# A helical minibinder against the delta subunit of DNA polymerase III

The surface covered by this binder lies toward the C-terminal end of its target, the DNA polymerase III delta subunit from a candidate-phylum bacterium. It is mostly helical, with exposed leucine, isoleucine and phenylalanine side chains bordered by charged and polar groups.

Target sequence: MIQSTIMTYLIVGNSQEKIKGKIRELIIKLWSRGVAEDILEKESPDIHILNGSNLNSIGIEDVKGLQKEMVYSPFKELVQIAIVFHAEKLTTQAQNSFLKTLEESGNNNIYILVTPHERILLPTILSRSLKIYTQQEREVLDDLNAKDLLEMDLIDAFNKIEVISKSKESTEYFLKQLELYFQGILEEKIGKGIDVKDVHTFIQQIVNTRAKIQANGNKRLLLEGLFLDLTREIAP

The starting binder, 76 residues long: SLEEELEELEQEAEELGKSNDVEAGYDIFDRMMELNEKIEEEGDEELSKSLEQLVYYLVLEIQEIKEAIEERRRRR

In silico complex, binder last:
């Protein structure tokens, strides 16, 4: 019996290796058989790829081209699969065209969207998609320190904060790392006789943010607020 | 109402994109954080999610303004 099932998958991440691995795992499940590691590098009549990596944007004409390929029944496999790489490049009009297709698709058509930035996609696409994250919370924490975060572009930092803010444990760990970073700067400035008023203010902002989070405040917004407060004073 | 306050901030954020005024962007951001406190007191989950999206939009605009200012300084 064919279930009324997930027709759209959203793979979120930056690592090409992990993304390809997740896509391969999905294909194995969807086709109910093993597939080669290089399945995406070979031509298959039942895999259709729209690759945005070399495009400034993915427009409605590109989406309609993909939709035309998906009109036919699968040639050989149980389902045919459309993969959109760099889905963040979809224009609003292209995303709206996709919504119509997703609502009208039969059980034989599966769509895989790949993006590092899920927040750019329309909420209606997000709500219809099964999300697969290639990077776990712990991996973000292990790769990230306070200095590197404070020097990032605002958008890159906000994307990492979104992951950090998913739990109280990771949020508290991150706040502690910020506090330790500025305590180290404070100690250095005291040793050199340099004014420390700005660093005291930053530490107080961290303490205040922790208190608000402990009072069940919105972790994501509070961390984003703290980050912007710290960086507008530190960075030009 | 809180919905009306959010709509006003959204309009101000859209108008920010027509200027090169980073400080106006930061002022809007500060008011969004004040609105967040009110939303948290009422426990309005849908409005909280809407504010999260609006903050992200604002930060995109602020980043674009900062990059435009930096590019002009380098060309001079």
């Amino acid at each position: 019996m064919i279930q009324s099932t997930i027709m759209t998958y959203l793979i979120v991440g930056n690592s090409q290796e992990k993304i390809k691995g997740k896509i391969r795992e999905l294909i194995i499940k969807l086709w109910s058989r093993g597939v080669a590691e290089d399945i995406l590098e070979k031509e298959s009549p039942d895999i259709h790829i729209l690759n945005g990596s070399n495009l400034n944007s993915i427009g409605i004409e590109d989406v309609k081209g993909l939709q035309k390929e998906m009109v036919y029944s699968p040639f050989k496999e149980l389902v045919q699969i459309a993969i959109v790489f760099h889905a963040e490049k979809l224009t609003t009009q292209a995303q709206n065209s996709f919504l119509k297709t997703l609502e009208e698709s039969g059980n034989n058509n599966i769509y895989i969207l790949v993006t590092p930035h899920e927040r750019i996609l329309l909420p209606t696409i997000l709500s219809r998609s099964l999300k697969i994250y290639t990077q776990q919370e712990r991996e973000v924490l292990d790769d990230l320190n306070a200095k590197d975060l404070l020097e990032m572009d605002l958008i890159d930092a906000f994307n990492k904060i979104e992951v950090i803010s998913k739990s109280k444990e990771s949020t508290e760990y991150f706040l502690k790392q910020l506090e330790l970073y500025f305590q180290g700067i404070l100690e250095e400035k005291i040793g050199k006789g340099i004014d420390v008023k700005d660093v005291h203010t930053f530490i107080q902002q961290i303490v205040n943010t922790r208190a608000k989070i402990q009072a069940n405040g919105n972790k994501r917004l509070l961390l984003e607020g703290l980050f912007l407060d710290l960086t507008r004073e530190i960075a030009p | 109402s809180l919905e009306e306050e959010l709509e006003e901030l959204e309009q101000e954020a859209e108008e920010l994109g027509k200027s090169n005024d980073v400080e106006a962007g930061y002022d809007i951001f500060d008011r969004m954080m004040e609105l967040n406190e009110k939303i948290e007191e009422e426990g309005d989950e849908e409005l909280s999610k809407s504010l999260e999206q609006l903050v992200y939009y604002l930060v995109l605009e602020i980043q674009e303004i900062k990059e435009a200012i930096e590019e002009r300084r380098r060309r001079r």

The binder laid its second and third helices across two stretches of the target, Asp153 to Asn159 and Lys212 to Arg232. All structures and effects described here were computed by a predictive model, and real binding may differ. Each candidate was made from the best design so far and compared with it.

## 1. Glutamine in place of Glu37

This replacement in helix 2 left the modelled interaction about the same. Glu37 had formed a salt bridge with the target's Lys212, whereas glutamine found no steady partner. The bridge apparently contributed little, but the glutamate stayed.

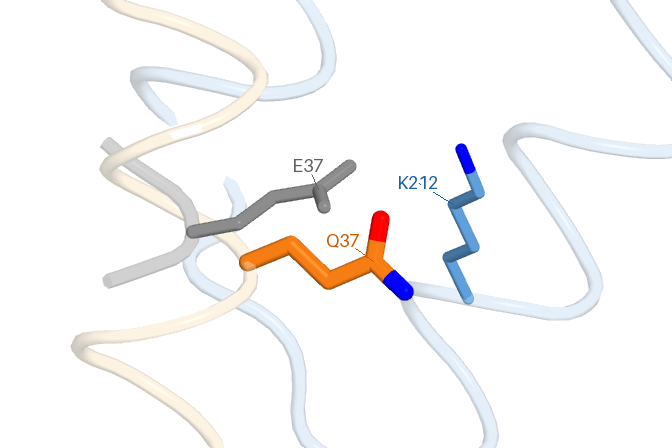
Glutamine in place of Glu37 near Lys212, with the old side chain gray, the new one orange and target residues blue. Each close-up shows one of several predicted models, with close polar atoms joined by dashes; the discussion ignores those that don't recur across predictions.

## 2. Serine in place of Val55

Serine at this helix 3 position performed on a par with valine in silico and was not kept. It traded packing on the target's Leu221 for a hydrogen bond to Glu224. Other contacts rearranged too, with the binder's Phe29 reaching target Phe158 and Ser48 letting go of target Asn218, so gains and losses may have cancelled.

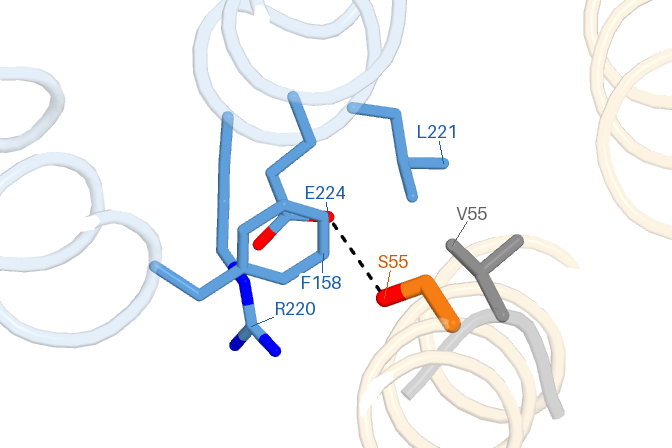
Serine in place of Val55, with target residues Phe158, Arg220, Leu221 and Glu224.

## 3. Alanine in place of Val59

With alanine here in helix 3, the modelled interaction got stronger, and this became the best design so far. Valine had rested on the target's Leu154, Ile155 and Phe158. Alanine kept Leu154 and Phe158, while the binder's Gln63 picked up Ile155 and Met33 lost target Gly225. A smaller side chain probably let the helix settle more comfortably on this hydrophobic patch.

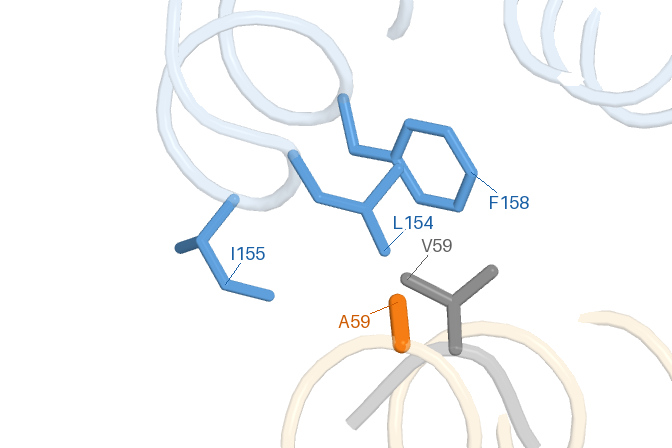
Alanine in place of Val59, beside the target's Leu154, Ile155 and Phe158.

## 4. Glutamate in place of Tyr56

This helix 3 candidate underperformed by a wide margin in silico. Tyrosine had packed against the target's His117, Arg119, Ile155 and Phe158 and hydrogen-bonded to Asn159. Glutamate instead paired with Arg220, which brought it near the like charge of Glu224. The binder's Met33 and Asn36 also came off target Leu221. The new salt bridge seems to have been poor compensation for the ring.

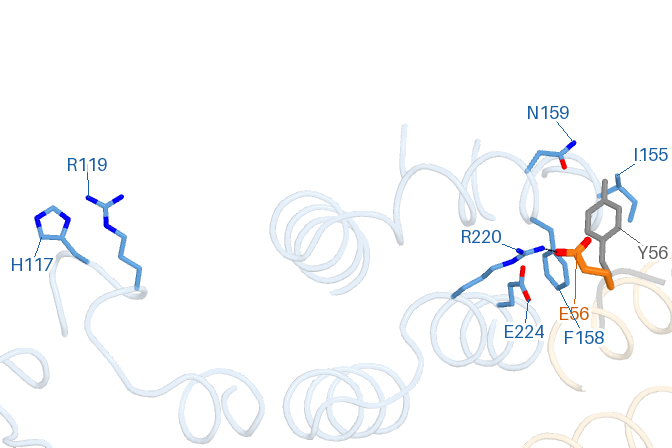
Glutamate in place of Tyr56, among target residues including Ile155, Phe158, Asn159, Arg220 and Glu224.

## 5. Tryptophan in place of Asn36

The modelled interaction became much weaker with tryptophan in helix 2. Asparagine had touched the target's Leu221, and the indole spread onto Gly217, Asn218 and Leu222 as well. However, the binder's Glu40 lost its packing on Gly217, and Ser48 its hydrogen bond to Asn218. The bulky ring likely crowded its neighbours away from this target loop.

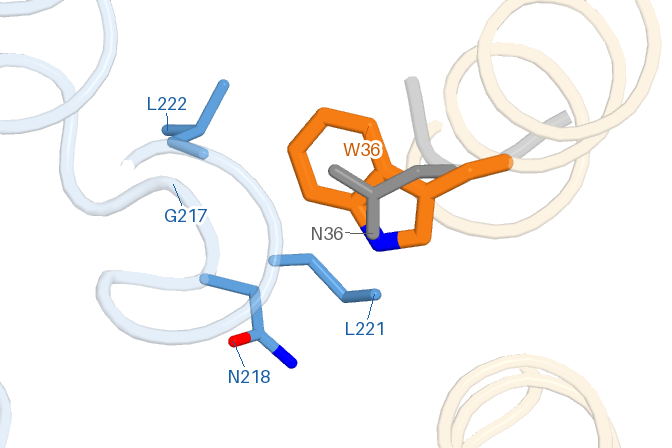
Tryptophan in place of Asn36, with the target's Gly217, Asn218, Leu221 and Leu222.

## 6. Glutamine in place of Glu52

Removing this charge from helix 3 greatly weakened the modelled interaction. Glutamine preserved the hydrogen bond to the target's Asn218 and the packing on Leu221, but lost the salt bridge to Arg220. Extra packing by the binder's Met33 and Glu40 did not make up for it. Because the two side chains are so similar in shape, the charge is the likely explanation.

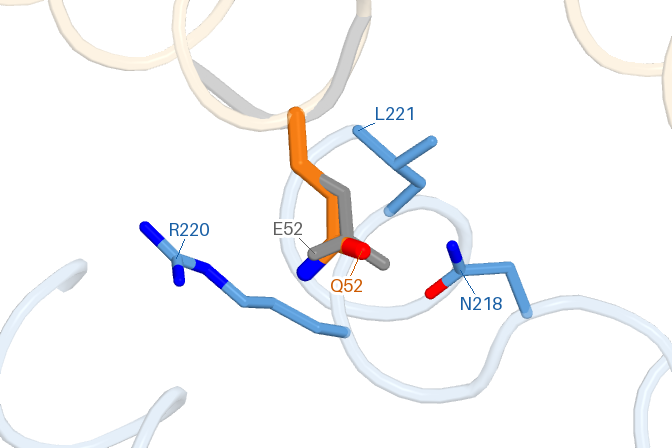
Glutamine in place of Glu52, with the target's Asn218, Arg220 and Leu221.

## 7. Serine in place of Ala59

Serine underperformed in silico, so alanine remained. It still touched the target's Phe158 but no longer Leu154, and the binder's Tyr56 slipped off target Ile155. Taken with the valine result, this suggests that the patch prefers a side chain that is both small and nonpolar.

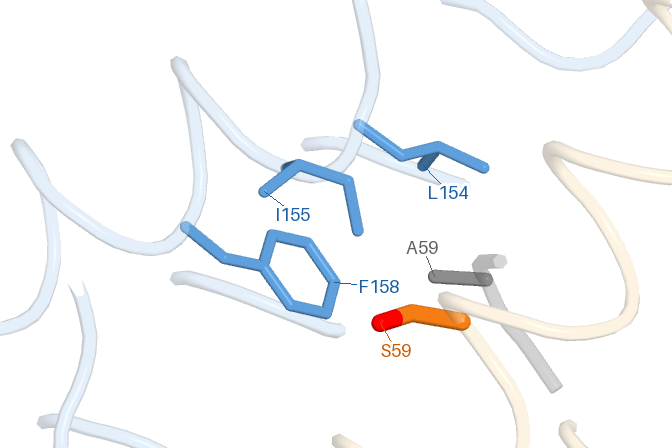
Serine in place of Ala59, next to target residues Leu154, Ile155 and Phe158.

## 8. Asparagine in place of Glu40

This replacement in helix 2 made no appreciable difference in silico and was set aside. Like glutamate, asparagine packed on the target's Gly217 and hydrogen-bonded to the backbone of Asn218, so those contacts did not appear to need a charge. The binder's Met33 also regained target Gly225.

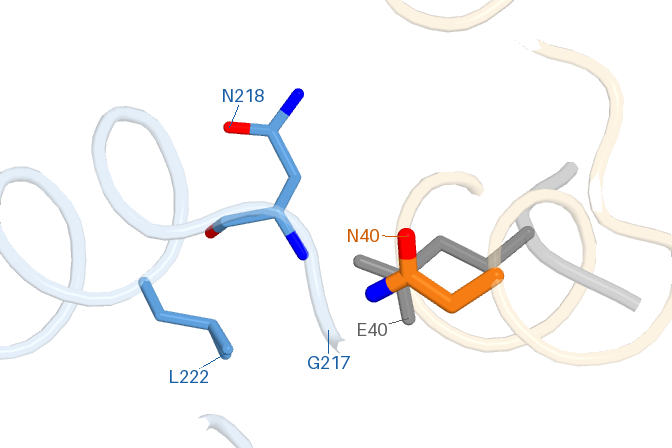
Asparagine in place of Glu40, near the target's Gly217, Asn218 and Leu222.

## 9. Aspartate in place of Glu40

The aspartate candidate outperformed the best design so far in silico and took its place, carrying Ala59 along. It retained glutamate's contacts with target Gly217 and the Asn218 backbone, and added packing on Asn218. Since the similarly sized asparagine had not helped, short reach and negative charge together probably suited this loop, where a carboxylate can readily accept a backbone hydrogen bond.

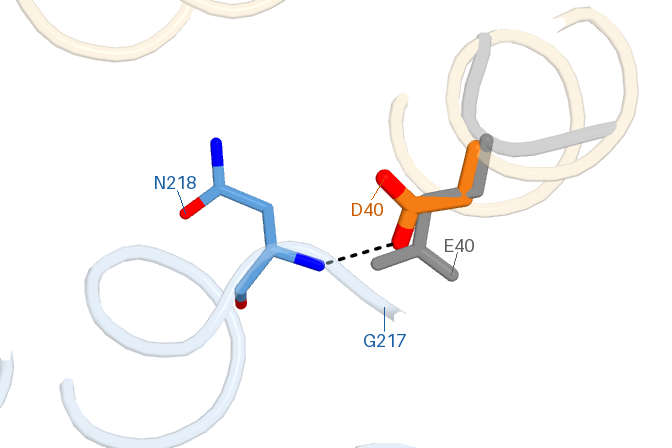
Aspartate in place of Glu40, beside the target's Gly217 and Asn218.

## 10. Aspartate in place of Gln53

The modelled interaction was essentially unchanged, and glutamine was retained. Neither side chain at this helix 3 position made steady contact with the target, so the added charge had no evident partner.

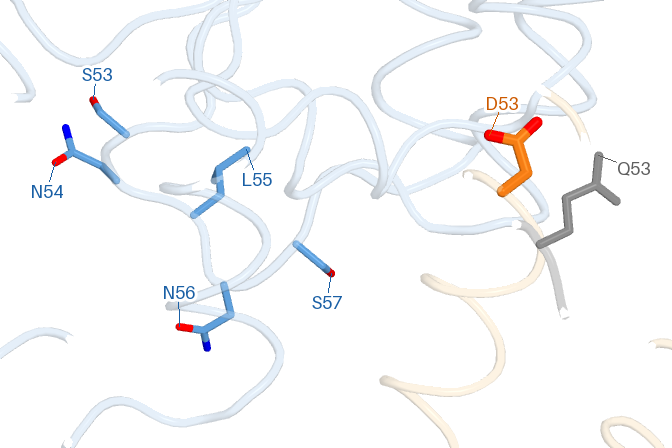
Aspartate in place of the binder's Gln53, with target residues Ser53 to Ser57.

## 11. Tyrosine in place of Phe29

Adding a hydroxyl to this helix 2 ring made the modelled interaction weaker. Tyrosine kept phenylalanine's packing on the target's Gly225 and Leu228 and gained hydrogen bonds to the backbone of Glu224 and Gly225, but the binder's pose shifted. Accommodating the hydroxyl against the target helix may have cost more than those bonds returned.

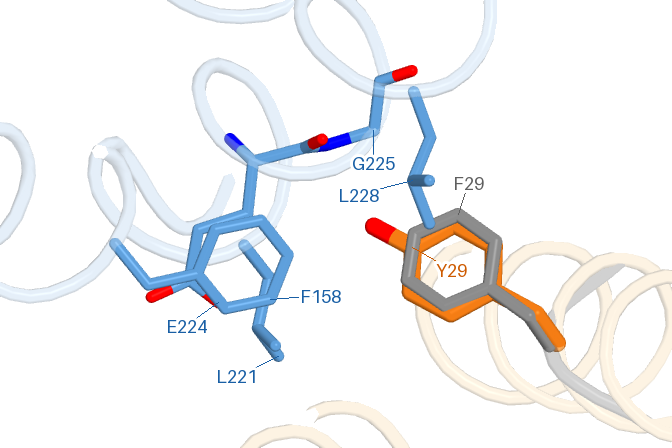
Tyrosine in place of Phe29, with target residues including Glu224, Gly225 and Leu228.

## 12. Proline in place of Glu52

Proline underperformed severely in silico. It still packed on the target's Leu221 but gave up Asn218 and Arg220, and the binder's Asp40 lost its packing on the Gly217–Asn218 loop. Proline may also have strained helix 3, although glutamine had already suggested that losing the salt bridge was costly enough.

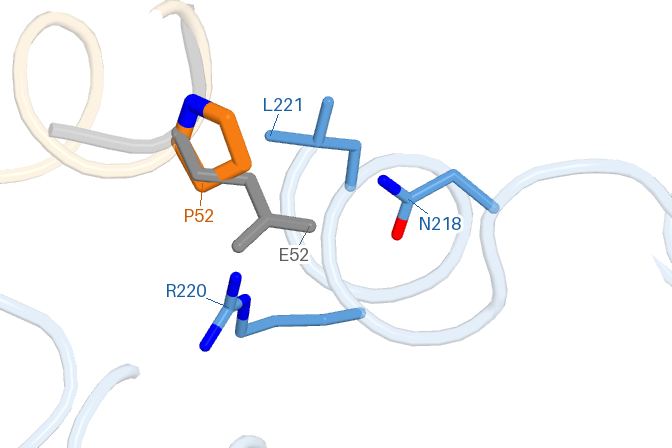
Proline in place of Glu52, near the target's Asn218, Arg220 and Leu221.

## 13. Lysine in place of Glu64

Reversing this charge in helix 3 left the modelled interaction much as it was, and the replacement was dropped. The pose moved, but neither residue engaged the target consistently.

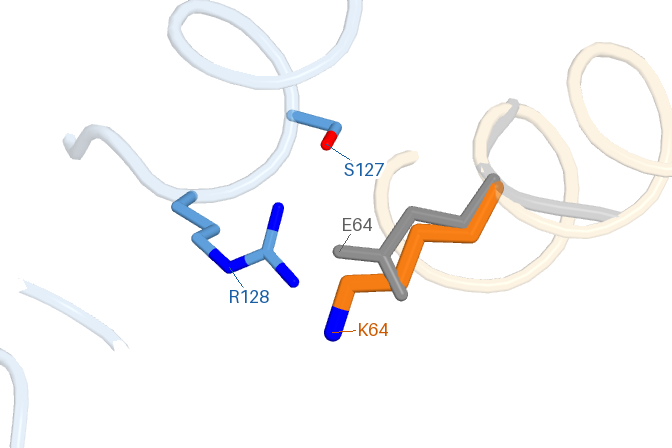
Lysine in place of Glu64, with the target's Ser127 and Arg128.

## 14. Methionine in place of Leu60

Methionine roughly matched leucine in silico and was not adopted. Both packed from helix 3 onto the target's Ile155, which seems content with either hydrophobic chain.

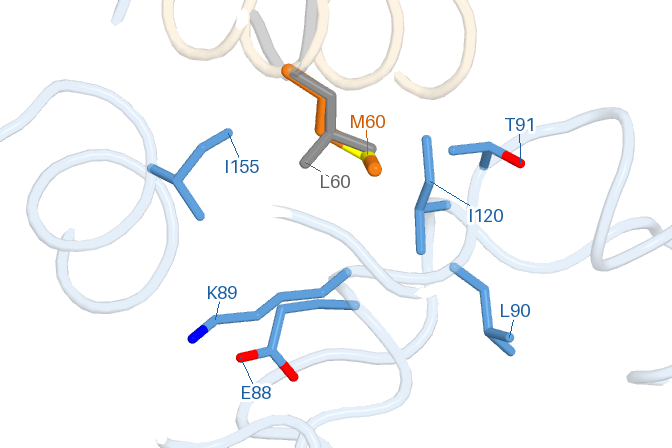
Methionine in place of Leu60, with target residues including Ile120 and Ile155.

## 15. Isoleucine in place of Val22

The modelled interaction was neither clearly stronger nor weaker, so valine stayed. Although the pose shifted, this helix 2 position lacked steady target contacts before and after.

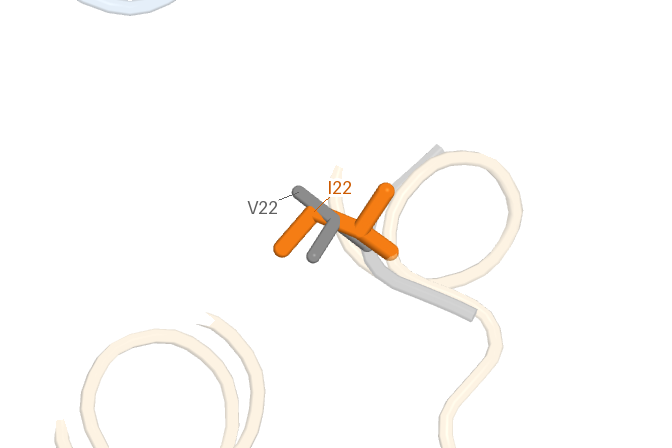
Isoleucine in place of Val22, with no target residue near enough to draw.

## 16. Leucine in place of Tyr56

Leucine weakened the modelled interaction. Where tyrosine had packed on the target's Ile155 and Phe158 and hydrogen-bonded to Asn159, leucine only grazed Phe158 and Arg220. Hydrophobicity alone was apparently insufficient, since leucine, like glutamate, lacked the broad ring and its hydroxyl.

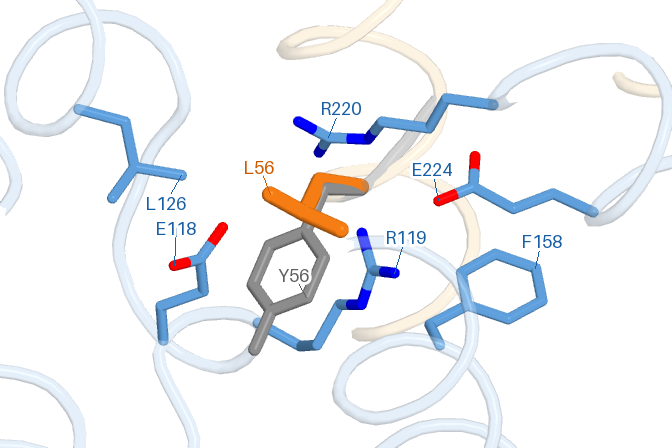
Leucine in place of Tyr56, with target residues including Phe158, Arg220 and Glu224.

## 17. Glutamine in place of Ser50

This candidate ran level with the best design so far in silico and was not carried forward. The binder repositioned, yet the longer side chain on helix 3 found no lasting hold on the target, just as serine had not.

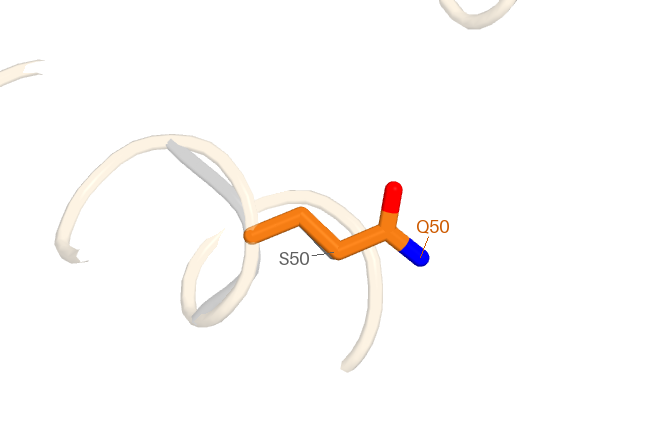
Glutamine in place of Ser50, with no target residue within drawing range.

## 18. Phenylalanine in place of Lys49

Phenylalanine in helix 3 brought no real change in silico, and lysine was kept. Lysine had no steady target partner, while the ring packed on the target's Arg119 in a shifted pose. The contacts do not explain why this added nothing.

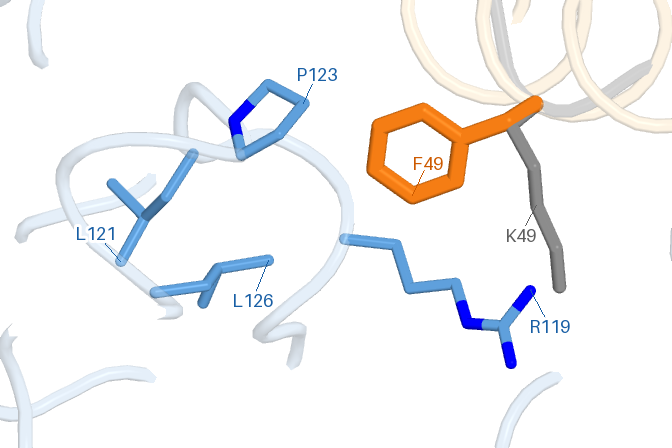
Phenylalanine in place of Lys49, with the target's Arg119, Leu121, Pro123 and Leu126.

## The resulting design and the target's preferences

The best design overall was candidate 9, with alanine in place of Val59 and aspartate in place of Glu40. It far outperformed the starting binder in silico, and its interface was predicted with confidence.

Its sequence: SLEEELEELEQEAEELGKSNDVEAGYDIFDRMMELNEKIDEEGDEELSKSLEQLVYYLALEIQEIKEAIEERRRRR

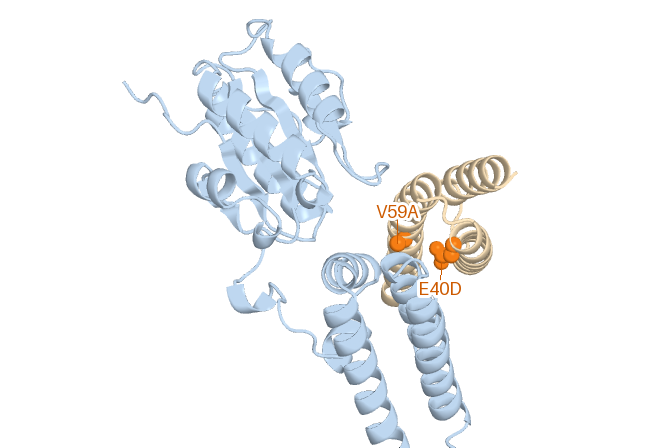
The final complex, with the target pale blue, the binder pale orange and the side chains that differ from the start as orange spheres.

The predictions favored glutamate at binder position 52 to pair with target Arg220, and tyrosine at 56 to cover Ile155 and Phe158 while reaching Asn159. They also favored a small nonpolar residue at 59 against Leu154 and Phe158, a short carboxylate at 40 for the Gly217–Asn218 loop, and phenylalanine at 29 over Gly225 and Leu228. Binder residues Tyr26, Asp30, Met33 and Gln63 also contacted the target but were never varied, while positions 37, 55 and 60 tolerated the replacements tried.

The predictions argued against removing the charge at 52 or the ring at 56, adding bulk at 36, or introducing a hydroxyl at 29 or 59. Replacements outside the contact surface brought no predicted gain. The modelled benefit came from shortening side chains that already touched the target, while keeping their chemical character.